Side-chain swaps in a minibinder against a DUF3806 protein

The binder covers an exposed strand of its target, together with neighboring loops and helices that mix hydrophobic and charged side chains. The target is a DUF3806 domain-containing protein from Micrococcaceae, possibly a single domain of it. All structures and outcomes here are model predictions, untested by experiment.

Target sequence: MSGEPADFSRHNPGTGTPRDYAIFFTREPAANAAAVEKELDAHLGQCSSLRQWTAARGATLADVASGVEVLEGLLTGPDRNGPAPWRLRVETGLFIGTVLVRNLPVARWRLLPNGYPVVHLAENTDLDVIALARTRLETGAPDLRTVLPYAESLTPAP

Starting 65-residue binder: SPNLNVYLPPGDEPYEDELMKKVRKMIEDGEFDDLKKGEEAERILTVKNKDGEEFTFRAIIERLN

Backbone model:
């Protein structure tokens, strides 16, 4: 009975069909550290595809709680939802994050080491708004209107 | 190894190797394994020039298959 070490090195469990990606980079100039922070806020708050999607449906997204209500109504509505709402998962999450950062004084964007954006609410509390939006779009929950009150409850009292 | 279609702004070619090293590591670490065809993820990456100045890039990663 033969057992060569090389027989185990030729098998790579977990290899499957290769996953192919398109990667699009965009850059905006930054003049200093304060400009870098403002550039981050501007990038994450653009939500251009989402805002165009809602505008095509007769609505404008305000960066406040009432804008979240408008968005929830459009996401719940009986329109033809082809791929558009799930393709806007990231921007839905970023819009929710923008509402938080704009309306909760201590809330700010924070980048994880891999560049993934989260909303920082307190010393050890980050909210993954992109995952939250993904779950809402895939399962119907949580209702996005609950996110601002929830996030407020996690911030320190004055 | 995955096929990667890369779209980089004109003039930023010197940063491509650093940016792609970061993205390849994220792919290898499985960070985009839950993306379905046509879905996108976003990352904000920083790079430095020779003078130590930091620049930010928005990376959109779209699953093709």
């Amino acid at each position: 009975m033969s057992g060569e070490p090389a027989d185990f090195s030729r098998h790579n469990p977990g290899t499957g069909t290769p996953r192919d990606y398109a990667i699009f980079f965009t850059r905006e100039p930054a003049a200093n550290a304060a400009a870098v922070e403002k550039e981050l806020d501007a990038h994450l708050g653009q939500c251009s595809s989402l805002r165009q999607w809602t505008a095509a449906r007769g609505a404008t997204l305000a960066d406040v709680a009432s804008g979240v209500e408008v968005l929830e109504g459009l996401l719940t509505g009986p329109d033809r939802n082809g791929p558009a709402p799930w393709r806007l998962r990231v921007e839905t999450g970023l819009f929710i994050g923008t509402v938080l950062v704009r309306n909760l004084p201590v809330a700010r964007w924070r980048l994880l080491p891999n560049g993934y954006p989260v909303v920082h609410l307190a010393e050890n509390t980050d909210l993954d708004v992109i995952a939250l939006a993904r779950t809402r779009l895939e399962t119907g929950a949580p209702d996005l209107r609950t996110v601002l009150p929830y996030a407020e409850s996690l911030t320190p009292a004055p | 190894s995955p096929n990667l279609n890369v779209y980089l702004p004109p003039g930023d070619e010197p940063y491509e190797d650093e940016l792609m090293k970061k993205v390849r590591k994220m792919i290898e670490d499985g960070e985009f394994d839950d993306l379905k065809k046509g879905e996108e993820a976003e990352r904000i990456l920083t790079v430095k020039n020779k003078d130590g100045e930091e620049f930010t890039f928005r990376a959109i990663i779209e699953r093709l298959n």

At the outset, the binder's first and third strands pair with either side of the target strand running from Y21 to R27, and its helix rests on target I23 and F25. Every swap is in the binder. Each design is made from and compared with the current lead, initially the starting binder. Swaps come in pairs, so neither can be judged alone.

Design 1. What do E16L and E42L do together?

Result: Predicted affinity increases greatly, and this becomes the current lead. In the binder's second strand, E42 only skims a largely hydrophobic patch, whereas L42 settles against target V90 and L94. Leucine plausibly suits this surface better than a carboxylate, which is costly to bury. In the helix, L16 grazes target F25, where E16 had no lasting contact.

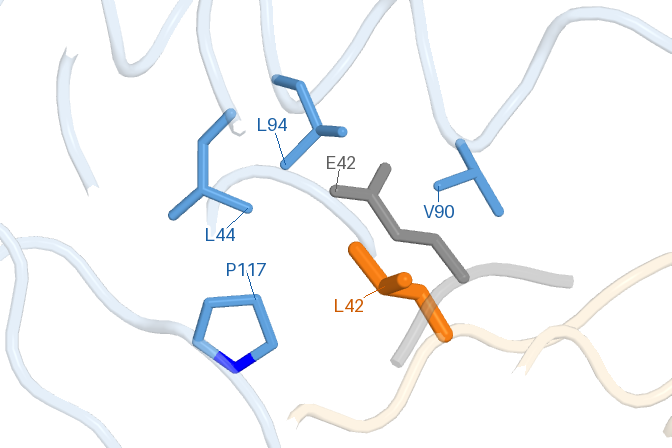
E42L beside target L44, V90, L94 and P117, with the old side chain gray, the new one orange and target residues blue. In every panel, a dashed line is a polar contact in that particular model; the discussion ignores those that don't recur across predictions.

Design 2. How does the lead respond to Y15H and R43I?

Result: The design underperforms badly in silico. In the lead, binder R43 lies along target N114, G115 and Y116, and helix residue Y15 brushes target R27. The variant has no reliable placement, so its contacts cannot explain the drop.

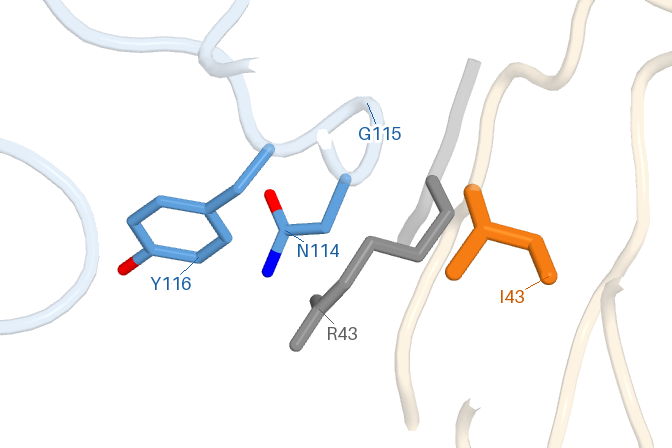
R43I near target N114, G115 and Y116, with the variant overlaid on the lead's pose.

Design 3. What follows from L16Y and I44T?

Result: The pair is predicted to weaken binding. Binder I44 nestles against target L44 and L111 and makes a backbone hydrogen bond to target G115. The smaller, polar T44 keeps none of this and just reaches target E28, suggesting that the site prefers a hydrocarbon. The binder shifts, and its Y16 meets target F8.

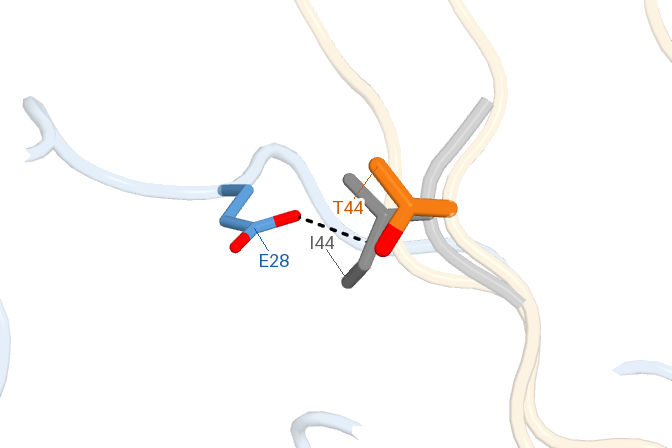
I44T near target E28, with the old binder overlaid on the new pose.

Design 4. What is the effect of D34E with L42W?

Result: Predicted affinity decreases sharply. Binder W42 leaves target V90 and L94 for target N114 through P117 and I130, and the binder moves, perhaps because the indole is too large for leucine's place. In a binder loop, E34 loses the salt bridge and backbone hydrogen bond that D34 made with target R134.

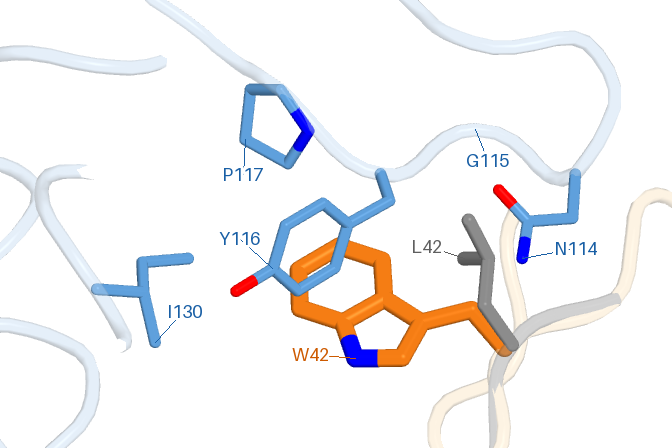
L42W among target N114, G115, Y116, P117 and I130, with the old binder overlaid on the new pose.

Design 5. How do L19Y and L64Q fare?

Result: They are computed to be strongly unfavorable. Binder L19 rests on target F25, but Y19 finds no stable partner. Near the binder's end, L64 pairs its backbone with target D20 and covers target Y21 and A22. In the shifted pose, Q64 instead hydrogen-bonds to target H43 and Q46, which apparently does not make up for the lost packing.

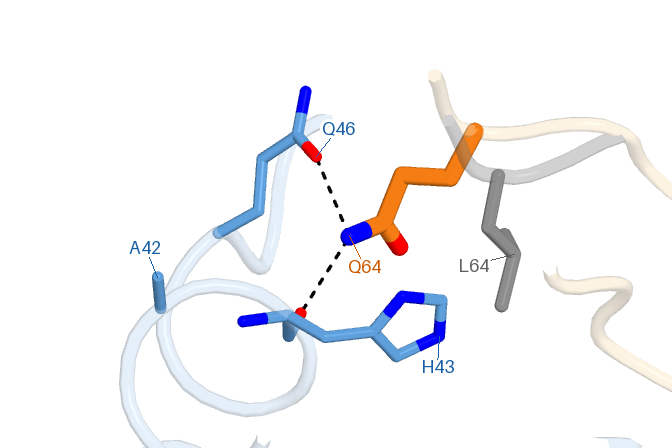
L64Q near target A42, H43 and Q46, with the old binder overlaid on the new pose.

Design 6. What happens with E62A and L64A?

Result: These swaps are predicted to impair binding severely. Both alanines keep their backbone bonds, to target A22 and D20 respectively, but binder A64 no longer reaches target Y21 or A22. Together with design 5, this suggests that leucine's nonpolar bulk matters beyond strand pairing.

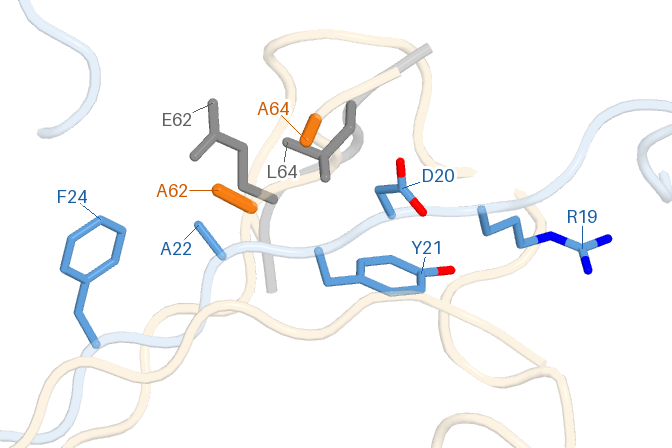
L64A and E62A beside target R19, D20, Y21, A22 and F24.

Design 7. Where do E13D and R43K leave the binder?

Result: It underperforms the lead by a wide margin in silico. Binder K43 hydrogen-bonds to the backbone of target N114 but gives up arginine's packing on target G115 and Y116. The charge is unchanged, so the flat guanidinium group may be what suits this surface. Neither acid at binder position 13 holds a target contact.

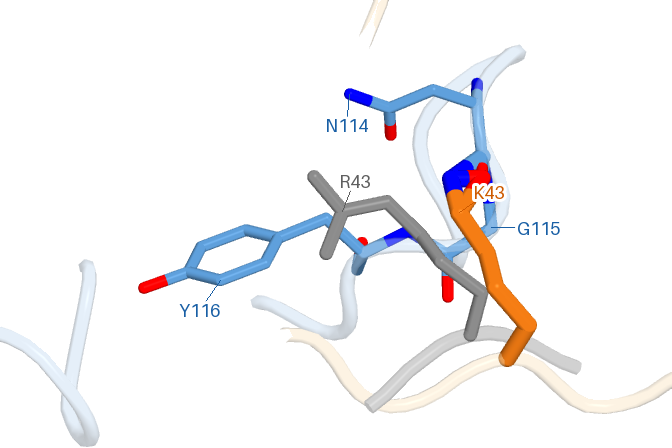
R43K beside target N114, G115 and Y116.

Design 8. What comes of L19I and R58Y?

Result: The combination is computed to be highly unfavorable. In the lead's third strand, R58 forms a salt bridge with target E28 and a hydrogen bond to the backbone of target H43. Tyrosine cannot supply that charge, and isoleucine reshapes a helix side chain facing target F25. With no dependable pose, the cause remains uncertain.

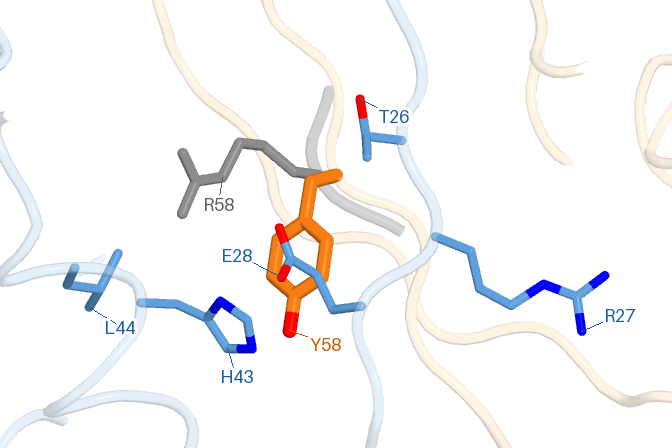
R58Y near target T26, R27, E28, H43 and L44, with the variant overlaid on the lead's pose.

Design 9. How do L45R and I60L affect the interface?

Result: Predicted affinity decreases steeply, and the binder shifts. Binder L60 keeps its backbone bond to target F24, but its side chain moves from that ring to target W86. Losing isoleucine's beta branch, which favors strands, may contribute. Binder position 45 makes only glancing contacts with either side chain.

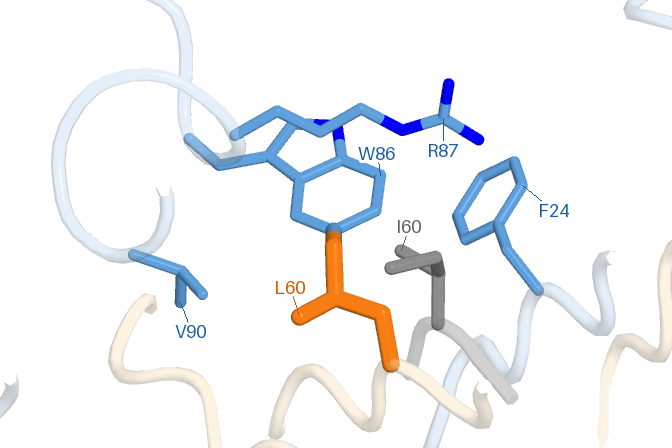
I60L among target F24, W86, R87 and V90.

Design 10. What does pairing L8T with I61Y do?

Result: It is predicted to impair binding. Binder T8 stays on target F25 and adds hydrogen bonds to target S9 and H11. Binder I61 spans target Y21 and I23, whereas Y61 retains only I23, so a compact side chain may fit better here.

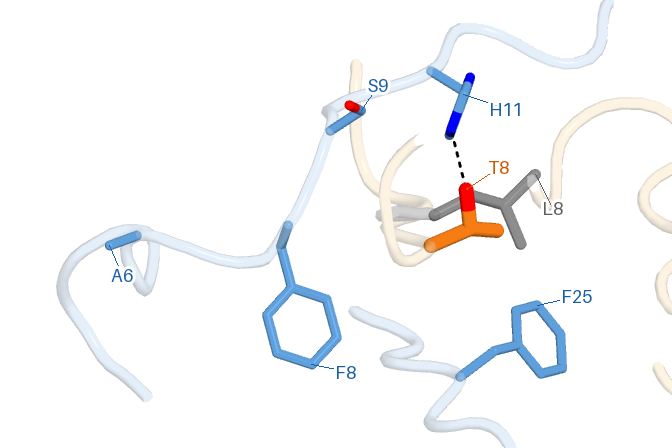
L8T near target A6, F8, S9, H11 and F25.

Design 11. What if E39D accompanies R43I?

Result: The pair is predicted to weaken binding greatly. Binder E39 forms salt bridges with target R89 and R134, but the shorter D39 reaches only R89. Binder I43 keeps target G115 and Y116 and loses N114. Like design 7, this hints that arginine covers that stretch better than its substitutes.

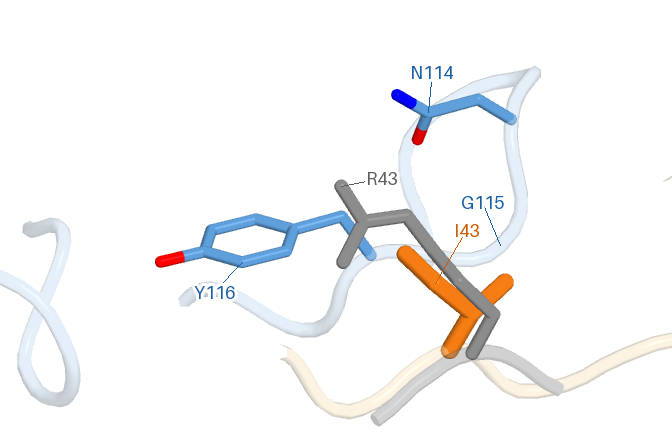
R43I against target N114, G115 and Y116.

Design 12. How does N3G with F32Y compare?

Result: It underperforms in silico. Binder G3 loses the backbone bonds that N3 made to target D20 and Y21, possibly because flexible glycine frays the strand's start. Binder Y32 stays against target Y21 and adds a backbone hydrogen bond to it.

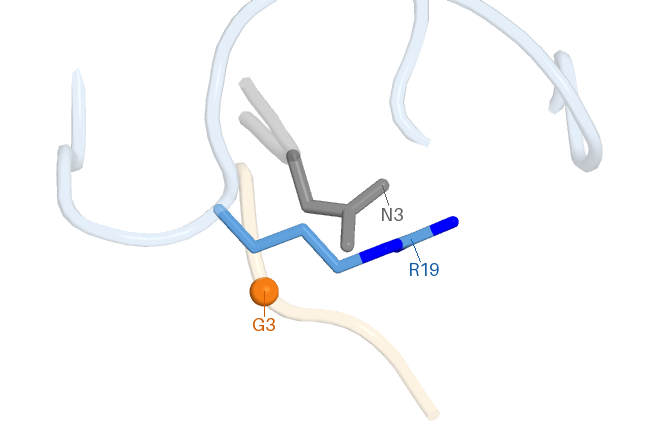
N3G near target R19, with the old binder overlaid on the new pose.

Design 13. What is the outcome of F57L and R58I?

Result: Predicted affinity decreases drastically. The swaps remove a ring lying on target T26 and R27 and, as in design 8, the positive partner of target E28. Again the binder cannot be placed with confidence, so a role for the salt bridge is only an inference.

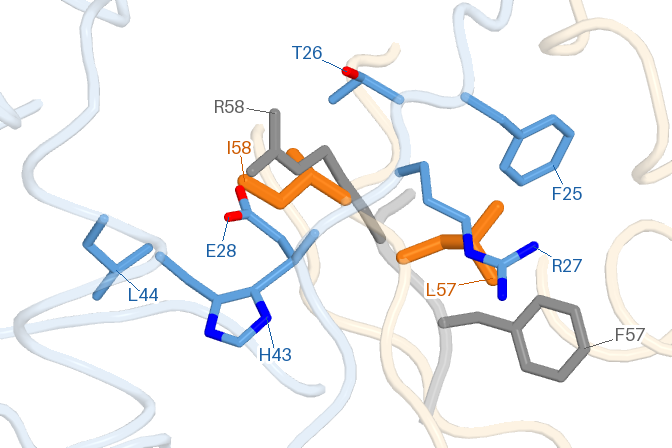
R58I and F57L near target F25, T26, R27, E28, H43 and L44.

Design 14. What do Y7F and R63A bring?

Result: They are predicted to strengthen binding and join the current lead. Binder F7 keeps tyrosine's strand pairing and its contact with target F24, so the hydroxyl seems dispensable. Binder A63 loses a hydrogen bond to target Y21 but still touches it. Binder D33, L35 and N65 gain contacts with target R19, perhaps helped by the removal of a nearby positive charge.

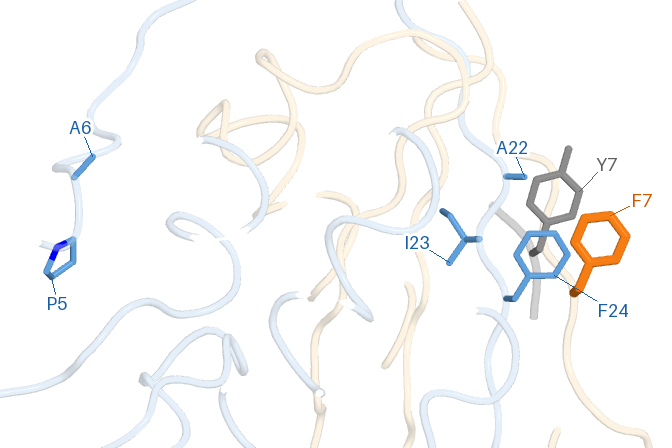
Y7F beside target P5, A6, A22, I23 and F24.

Design 15. How do N5R and I61W play out?

Result: The design is computed to be very unfavorable. Binder R5 keeps its strand pairing and gains a salt bridge to target D20, but leaves target A22. Binder W61 still touches target Y21 and I23, while binder L4 and M20 lose I23. As with Y61, a large ring may crowd its neighbors.

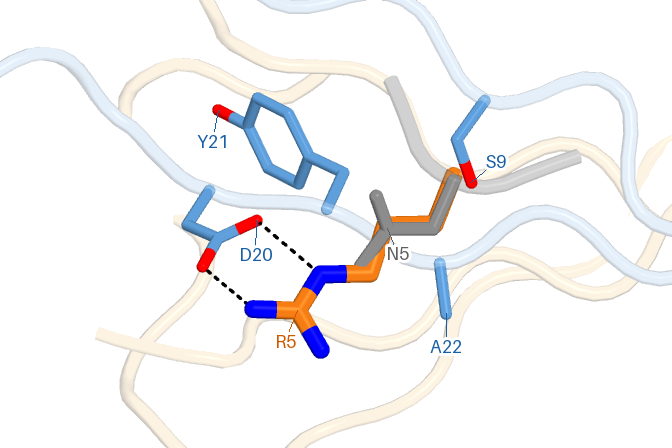
N5R near target S9, D20, Y21 and A22, with the old binder overlaid on the new pose.

Design 16. What changes with F55R and I60T?

Result: This design outperforms in silico and becomes the current lead. Binder T60 keeps the backbone bond to target F24 without packing on its ring. Unlike leucine in design 9, threonine preserves the beta branch. Binder R55 stays against target R27 despite their like charges. Binder T46 and T56 newly touch target A33 and V36, but the contacts do not clearly explain the gain.

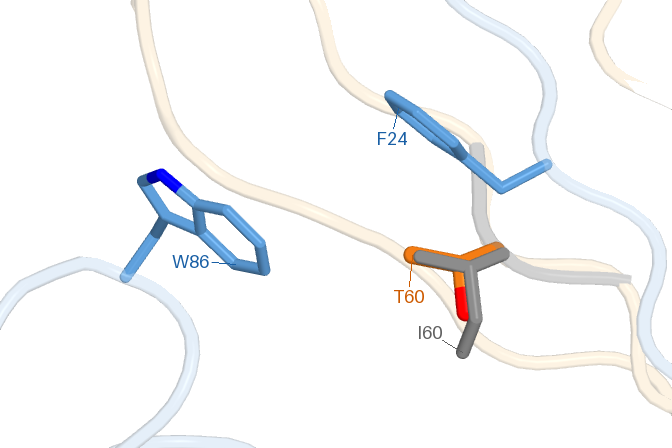
I60T beside target F24 and W86.

Design 17. What is the effect of L8P and K36E?

Result: Predicted affinity decreases. Binder K36 forms a salt bridge with target E138, and E36 replaces it with probable repulsion. Binder P8 hardly reaches target F25, which also loses binder V6 and F57 as partners, though it gains binder L16.

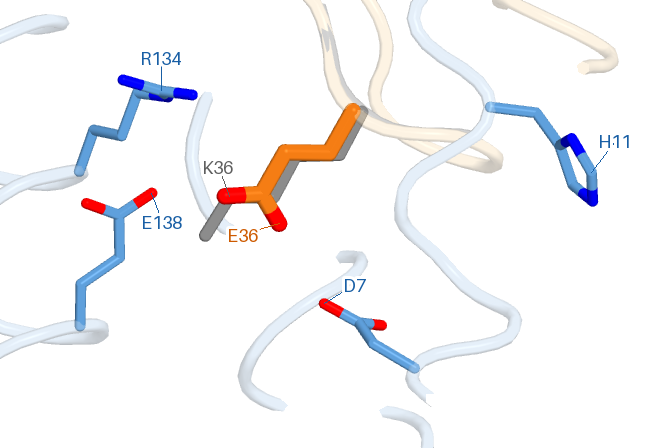
K36E near target D7, H11, R134 and E138.

The best overall is design 16, which carries Y7F, E16L, E42L, F55R, I60T and R63A. It far outperforms the starting binder in silico, and its interface is modelled with confidence.

Final sequence: SPNLNVFLPPGDEPYLDELMKKVRKMIEDGEFDDLKKGEEALRILTVKNKDGEERTFRATIEALN

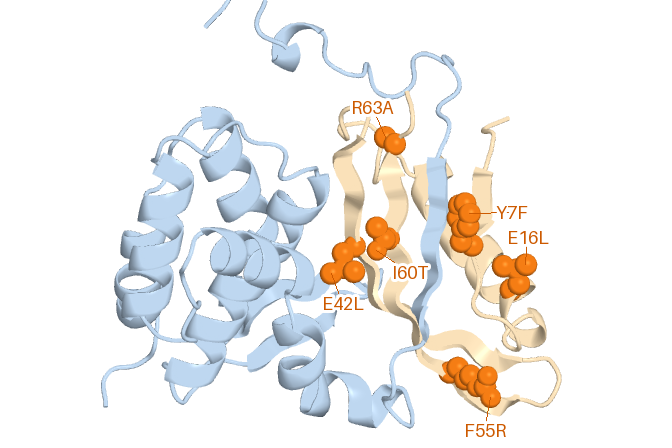
The final complex, with the target pale blue, the binder pale orange and side chains that differ from the start as orange spheres.

The predictions favor a binder that pairs with both sides of the target's Y21 to R27 strand and covers it with moderate-sized hydrophobic side chains: binder L8 and L19 on target F25, binder I61 on target Y21 and I23, and binder L64 on target Y21 and A22. In the second strand they favor binder L42 against target V90 and L94, I44 against target L44 and L111, and R43 along target N114 to Y116. Binder position 60 appears to suit a beta-branched residue, and position 63 can be small.

The favored charges are binder R58 opposite target E28, binder K36 opposite target E138, and binder E39 reaching target R134. As far as paired swaps can show, the things to avoid in the binder are large rings at 19, 42 and 61, polar residues at 44 and 64, glycine at 3, proline at 8, and replacing the arginine at 43 or 58.